# Designing a minibinder against a Phd/YefM family antitoxin

The target is a type II toxin-antitoxin system Phd/YefM family antitoxin from Jiangella.

Target sequence: MSEMPVQDAKDHLSEVISRATSTGEVIYLTDHGERLAAIMPAERAAVLDGLLAVEEFEAEHGPIPVDEARKARDVLVREGVITD

Starting binder, 67 residues: MSLEEKAEKVIEILKEIIKKSIKPEIAEPLIEFPEKNLNRIVEVDASDDDLDILVNAFLRRLGYYPQ

Computed backbone of the complex, before any changes:
Amino acid sequence: MSEMPVQDAKDHLSEVISRATSTGEVIYLTDHGERLAAIMPAERAAVLDGLLAVEEFEAEHGPIPVDEARKARDVLVREGVITD
Amino acid sequence: MSLEEKAEKVIEILKEIIKKSIKPEIAEPLIEFPEKNLNRIVEVDASDDDLDILVNAFLRRLGYYPQ
């Protein structure tokens, strides 16, 4: 698990971003030993945003029928869009 | 097939499910939901695995849990 003080990240921001994007790791930024923020690759953040959005959708609108989800998955697998 | 092409196919199928499964007056503003989230994956040039994670979450959250 990677972390560093905020001031160190500030002084070396381009290098910290490059490390996060090249390794795929999350780098926590600390202040007085407390983890306050994190730097992560943009694609990791996009996936996280999507997962949270799906959770909110289900909470607000409820689930769709399981047979509709199964049918959609079957089509997407058949067409090579996702893997089984 | 490119990530963009895969995302477009997923968006289309999810829009059809939303239209079919949710009352029309509620569904209309929700049609953008798959597009917004899957386009974000394309914008950052994510991997096919990242797409798979999101699609499976969508389908699991919407009524299907693999194993």

All structures and outcomes below were computed, not measured: each change was judged from a modelled complex and how favorable its interface looked.

1. The first design applied I13E/F33Y/L51E to the starting binder. On helix 1, I13 packed against A72, V75 and L76 of the target. On helix 2, F33 lay against target A53 and F57, while L51, on helix 3, only grazed V81. Regarding the target, the I13E/F33Y/L51E variant was predicted to be a far worse binder than the working design, which stayed as it was. The model could not place the variant reliably, so its new contacts are unknown. A likely contributor was the negative charge that I13E put among aliphatic target side chains, though the three replacements were not separated.

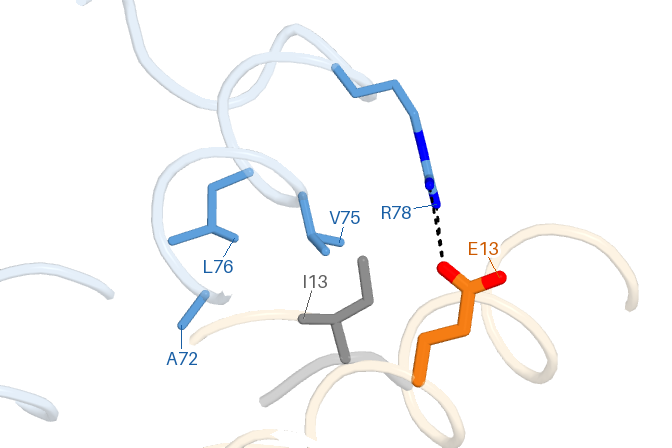
Close-up of I13E with target residues A72, V75, L76 and R78; the old side chain is gray, the new one orange and the target blue. These views use one predicted model apiece and draw its polar contacts as dashes; the description keeps to bonds found in a majority of the models.

2. The next design carried I41V/A57N/L62M. I41, on helix 2, packed against target A46 and V47. A57, on helix 3, made slight contact with L51 and V54. L62, in the C-terminal loop, rested on F57 and I64 and also paired with I64, backbone to backbone. Summary for I41V/A57N/L62M: a large predicted setback, so the starting binder was kept. No dependable position emerged for the variant. A57N set a polar amide near two greasy target residues, which may have hurt, but the contacts cannot apportion the loss.

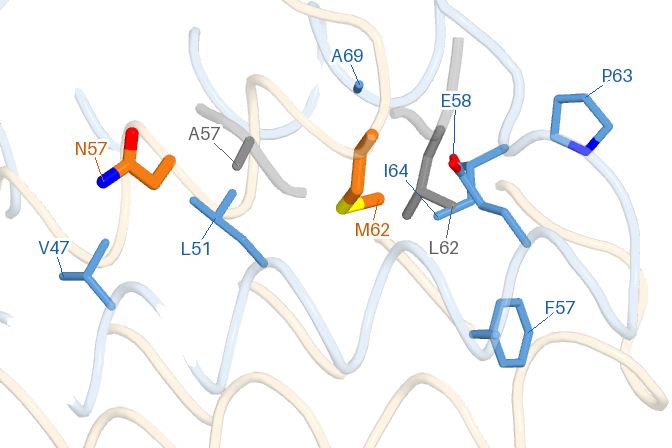
Close-up of L62M and A57N, with target residues V47, L51, F57, E58, P63, I64 and A69.

3. This design combined R40Y/I41V/F58N. On helix 2, R40 lay against target A46, and I41 against A46 and V47. On helix 3, F58 packed against V54. Against the target, R40Y/I41V/F58N was predicted to make for a far worse binder, and the working design did not change. The variant's placement was too uncertain to read contacts from. F58N swapped a large aromatic ring for a small polar group, a plausible source of lost hydrophobic contact, although the other two replacements may have contributed.

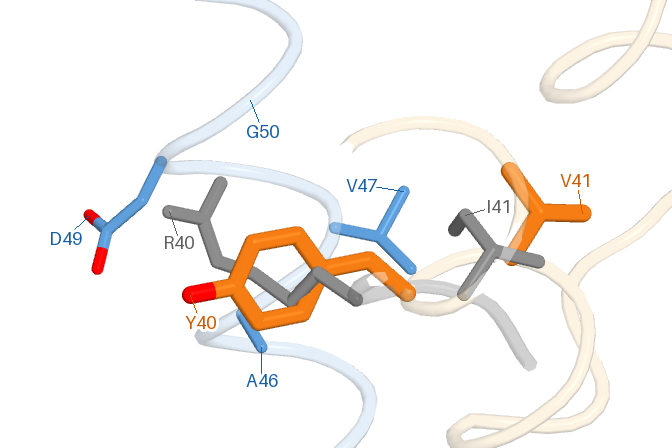
Close-up of R40Y and I41V, with target residues A46, V47, D49 and G50.

4. Here the replacements were V10M/I41H/L62Y. V10, on helix 1, packed against target L76. I41 covered A46 and V47 from helix 2, and L62 touched F57 and I64 while its backbone bonded to that of I64. Regarding the target, the V10M/I41H/L62Y variant was expected to be a much worse binder than the working design, which was retained. The computed complex gave no trustworthy arrangement. I41H exchanged an aliphatic side chain for a more polar ring beside A46 and V47, a possible part of the problem.

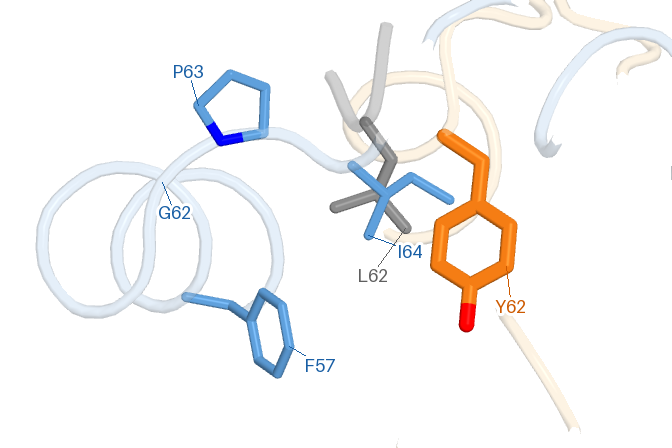
Close-up of L62Y, laid onto the earlier design's pose, with target residues F57, G62, P63 and I64.

5. The fifth design held I18R/N37G/L59M. On helix 1, I18 packed against the aromatic ring of target F57. N37, on helix 2, lightly touched D49, G50 and A53. L59, on helix 3, lay on A69 and R73. Summary for I18R/N37G/L59M: a severe setback by prediction, with the starting binder still in place. Where the altered side chains would sit could not be settled. I18R brought a positive charge to a position that had offered only hydrocarbon, which may have cost binding, but its share is unknown.

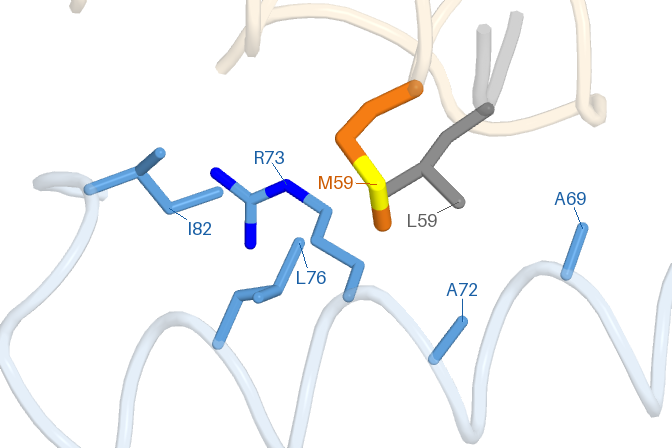
Close-up of L59M, with target residues A69, A72, R73, L76 and I82.

6. Next came K6V/D52H/Y64F. K6, on helix 1, packed along target V81. D52, on helix 3, touched I82 and hydrogen-bonded to T83, both to its backbone and to its side chain. Y64, in the C-terminal loop, had only slight contact with V66. Against the target, K6V/D52H/Y64F was modelled as making for a far worse binder, so nothing was carried forward. The new contacts could not be read with confidence. D52H removed an acidic group that had bonded to T83, and losing those bonds may have been costly.

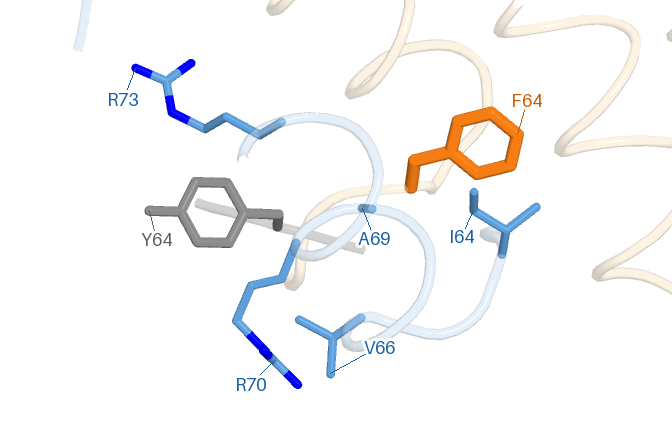
Close-up of Y64F, laid onto the earlier design's pose, with target residues I64, V66, A69, R70 and R73.

7. This design tried K6T/L30I/F58L. K6 packed against target V81 from helix 1, L30 against F57 and H61 from helix 2, and F58 against V54 from helix 3. Regarding the target, the K6T/L30I/F58L variant was predicted to bind far less well than the working design, which was unchanged. Its position on the target remained unresolved. F58L kept a hydrophobic side chain but gave up the aromatic ring, so less surface may have been covered; the contributions of K6T and L30I cannot be told apart from it.

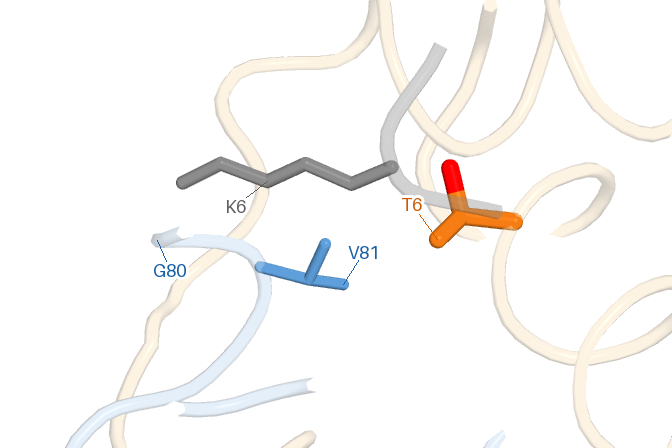
Close-up of K6T, laid onto the earlier design's pose, with target residues G80 and V81.

8. A single replacement followed, N37Q on helix 2. In the working design, N37 made only light contact with target D49, G50 and A53. Summary for N37Q: a predicted setback, plain but not described as large, and asparagine was kept. The glutamine could not be located confidently. Because both side chains end in the same amide, the extra length is the likeliest cause: the site may have little room for it.

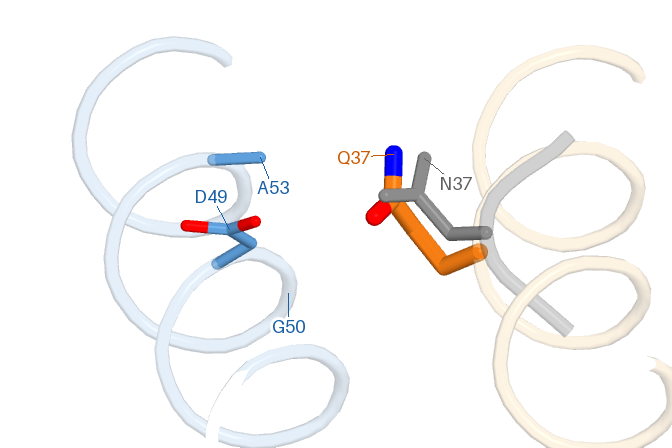
Close-up of N37Q, with target residues D49, G50 and A53.

9. The ninth design brought in I18A/S21H/F33K. On helix 1, I18 packed against target F57 and S21 against I64. On helix 2, F33 covered A53 and F57. Against the target, I18A/S21H/F33K was expected to make for a far worse binder, and the starting binder remained the working design. No firm arrangement could be assigned to the new side chains. F33K replaced an aromatic ring with a charged chain beside hydrophobic target residues, a reasonable suspect, while I18A also removed hydrophobic bulk.

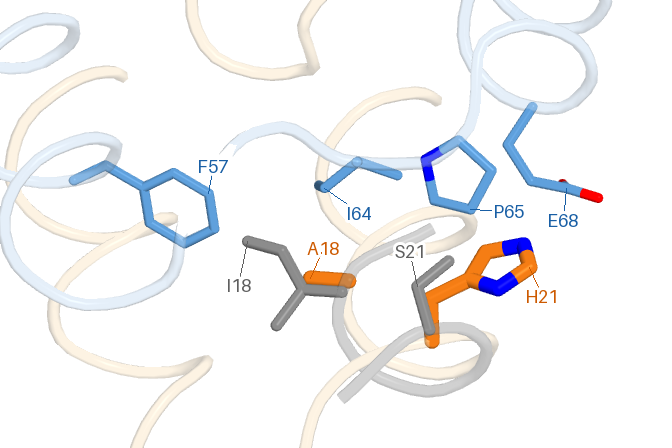
Close-up of S21H and I18A, with target residues F57, I64, P65 and E68.

10. This design made one replacement, D52E on helix 3. D52 packed against target I82 and hydrogen-bonded to the backbone and side chain of T83. Regarding the target, the D52E variant was predicted to be a better binder than the working design, and it became the new one. E52 kept both bonds and the I82 contact, and also packed against T83. Glutamate has the same charge with a longer chain, which probably allowed the added contact. Elsewhere, K9 packed on E79, I17 on E68, and R60 formed a salt bridge with E58, while N56 lost its hydrogen bond to R73.

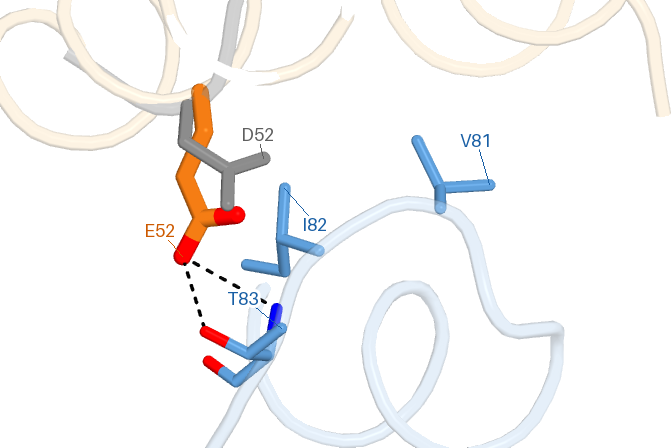
Close-up of D52E, with target residues V81, I82 and T83.

11. With E52 in place, the next design added K20E/L30F/P66N. K20, on helix 1, formed a salt bridge with target E68. L30, on helix 2, packed against F57 and H61. P66, near the C-terminus, had no steady contact. Summary for K20E/L30F/P66N: a large predicted improvement, and all three were carried forward with E52. F30 kept F57 and H61 and also reached P63 and I64, probably because its aromatic ring is larger. Neither E20 nor N66 held a steady target contact. I17 shifted from I64 to K71 and A72, I18 from F57 to I64, and I13 lost A72. The gain belongs to the set, since no replacement was tested alone.

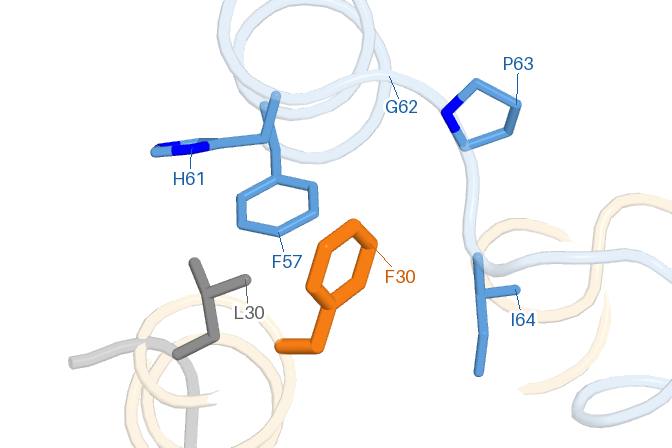
Close-up of L30F, with the old binder laid onto the new pose and target residues F57, H61, G62, P63 and I64.

12. Next came F58V alone, on helix 3. In the new working design, F58 packed against target F57 and I64. Against the target, F58V was predicted to make for a far worse binder, so phenylalanine stayed. V58 only skimmed V54 and I64. The smaller, non-aromatic side chain probably left target surface uncovered. I41 gained contact with V47, but I53 lost L51, L59 lost A72, and N56 lost its hydrogen bond to R73.

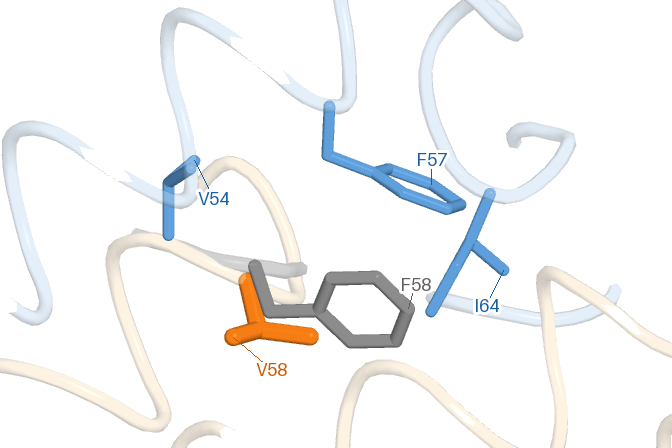
Close-up of F58V, with target residues V54, F57 and I64.

13. This design replaced one loop residue, L62E. L62 had no steady target contact in the working design, unlike in the starting binder. Regarding the target, the L62E variant was predicted to be about as good a binder as the working design, which was kept. E62 formed a salt bridge with target R70, as opposite charges can. That bond brought no clear predicted gain, and the contacts do not show why.

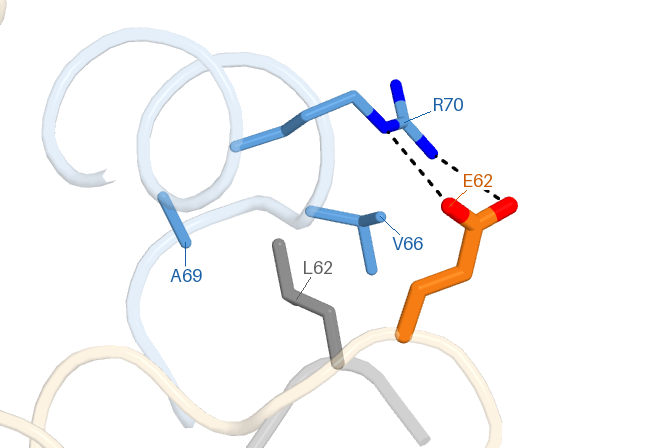
Close-up of L62E, with target residues V66, A69 and R70.

14. Here F30W/Y65W/N66F were combined. F30, on helix 2, packed against target F57, H61, P63 and I64. Y65 lightly touched R73, and N66 had no steady contact; both lie near the C-terminus. Summary for F30W/Y65W/N66F: a large setback by prediction, with the working design retained. W30 kept every contact and added G62, W65 packed on A69, and F66 found no steady partner. R40 gained A46 and I41 gained V47, but K9 lost E79, I18 lost I64 and N37 lost G50. The edited sites do not explain the result; the bulkier side chains may have disturbed the fit elsewhere.

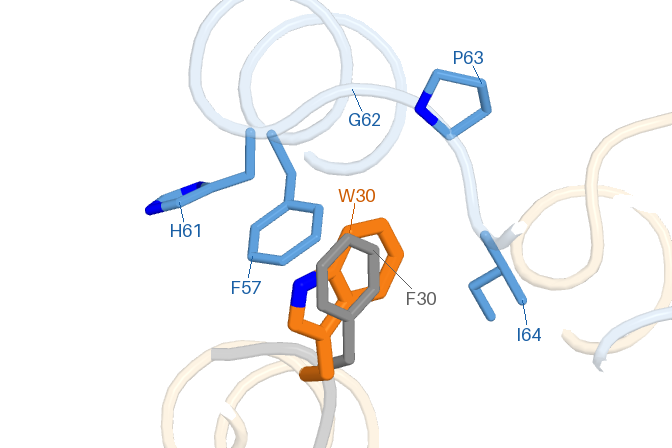
Close-up of F30W, with target residues F57, H61, G62, P63 and I64.

15. This design changed three helix 2 residues, F33I/N37K/I41L. F33 packed against target A53, V54 and F57. N37 packed on G50 and hydrogen-bonded to its backbone, and I41 lay on A46. Against the target, F33I/N37K/I41L was expected to make for a far worse binder, and it was not adopted. I33 kept only F57, consistent with its smaller, non-aromatic side chain. K37 gained a salt bridge with D49 and touched G50 and A53, but the bond to G50 was gone. L41 added V47. These gains evidently did not compensate, though the replacements were not separated.

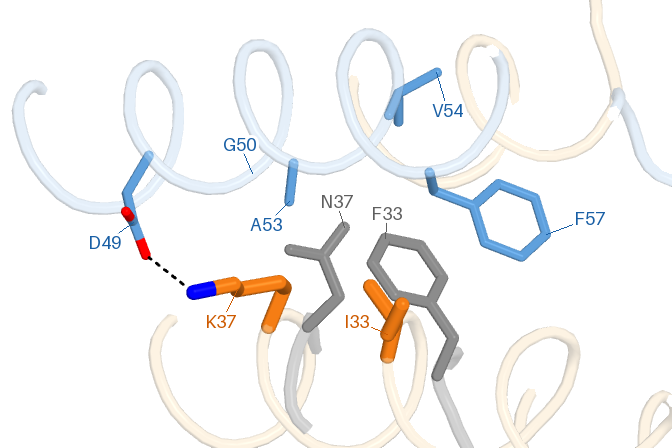
Close-up of N37K and F33I, with target residues D49, G50, A53, V54 and F57.

16. N37Q was then tested again, now in the updated working design, where N37 packed on target G50 and hydrogen-bonded to its backbone. Regarding the target, the N37Q variant was predicted to be a far worse binder than the working design, so asparagine remained. Q37 made only slight contact with G50 and A53, and the hydrogen bond disappeared. As the amide was unchanged, the longer chain was again the likely reason.

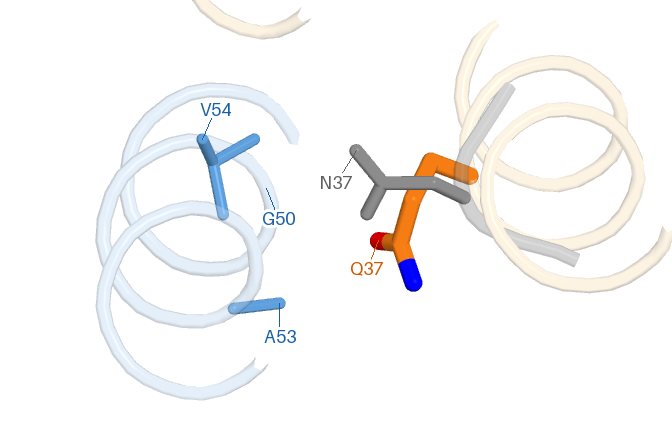
Close-up of N37Q, with target residues G50, A53 and V54.

17. The last design joined I13V/E52I/L59V. I13, on helix 1, packed against target V75 and L76. On helix 3, E52 packed on I82 and T83 and hydrogen-bonded to T83, while L59 lay on I64, A69, A72 and R73. Summary for I13V/E52I/L59V: a large predicted setback, and the working design stood. V13 kept its contacts and regained A72. I52 touched only I82, and V59 only A69. Isoleucine cannot make the side-chain hydrogen bonds that glutamate made to T83, a likely part of the loss, alongside the shorter V59.

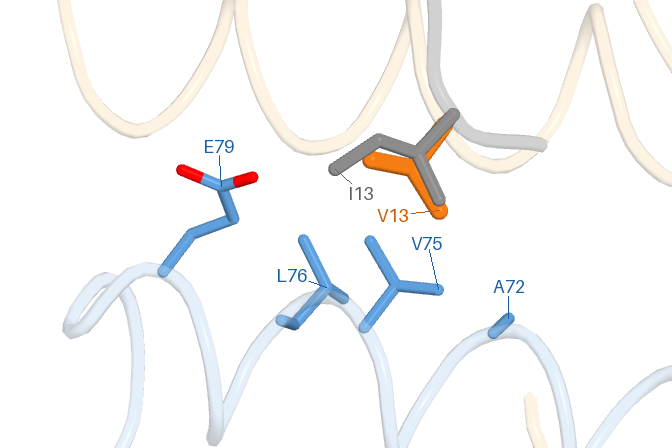
Close-up of I13V, with target residues A72, V75, L76 and E79.

The best design overall was therefore the one from paragraph 11, with K20E/L30F/D52E/P66N relative to the start. It was predicted to bind far better than the starting binder.

Final binder: MSLEEKAEKVIEILKEIIKESIKPEIAEPFIEFPEKNLNRIVEVDASDDDLEILVNAFLRRLGYYNQ

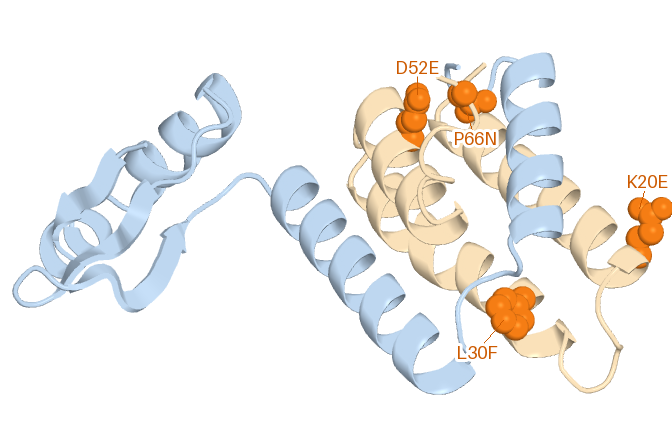
The whole final complex, with the target pale blue, the binder pale orange, and the side chains that differ from the start shown as orange spheres.

What does this target want from a binder? The predictions favor a broad hydrophobic face with a few well-placed polar contacts. On helix 2, positions 30 and 33 meet the target around F57, and phenylalanine served at both; tryptophan at 30 and isoleucine at 33 appeared only in losing sets. On helix 3, position 58 favors phenylalanine: valine alone was predicted to be far worse, and leucine and asparagine also sat in losing sets. I13 and L59 supply aliphatic contact around A72, but their replacements were never isolated.

Two polar positions stand out. Position 52 favors an acid that bonds to T83, with glutamate predicted to be better than aspartate. Position 37 favors asparagine beside G50, since glutamine alone was predicted to be worse in both backgrounds. Position 62 looks tolerant of glutamate in the final background.

The predictions advise against trimming the aromatic at 58 or lengthening the amide at 37. They also urge caution about placing charge at 13, 18 or 33, although each such replacement was tested only in company. Finally, a new contact is no guarantee: the salt bridges gained at 37 and 62 came with no predicted improvement.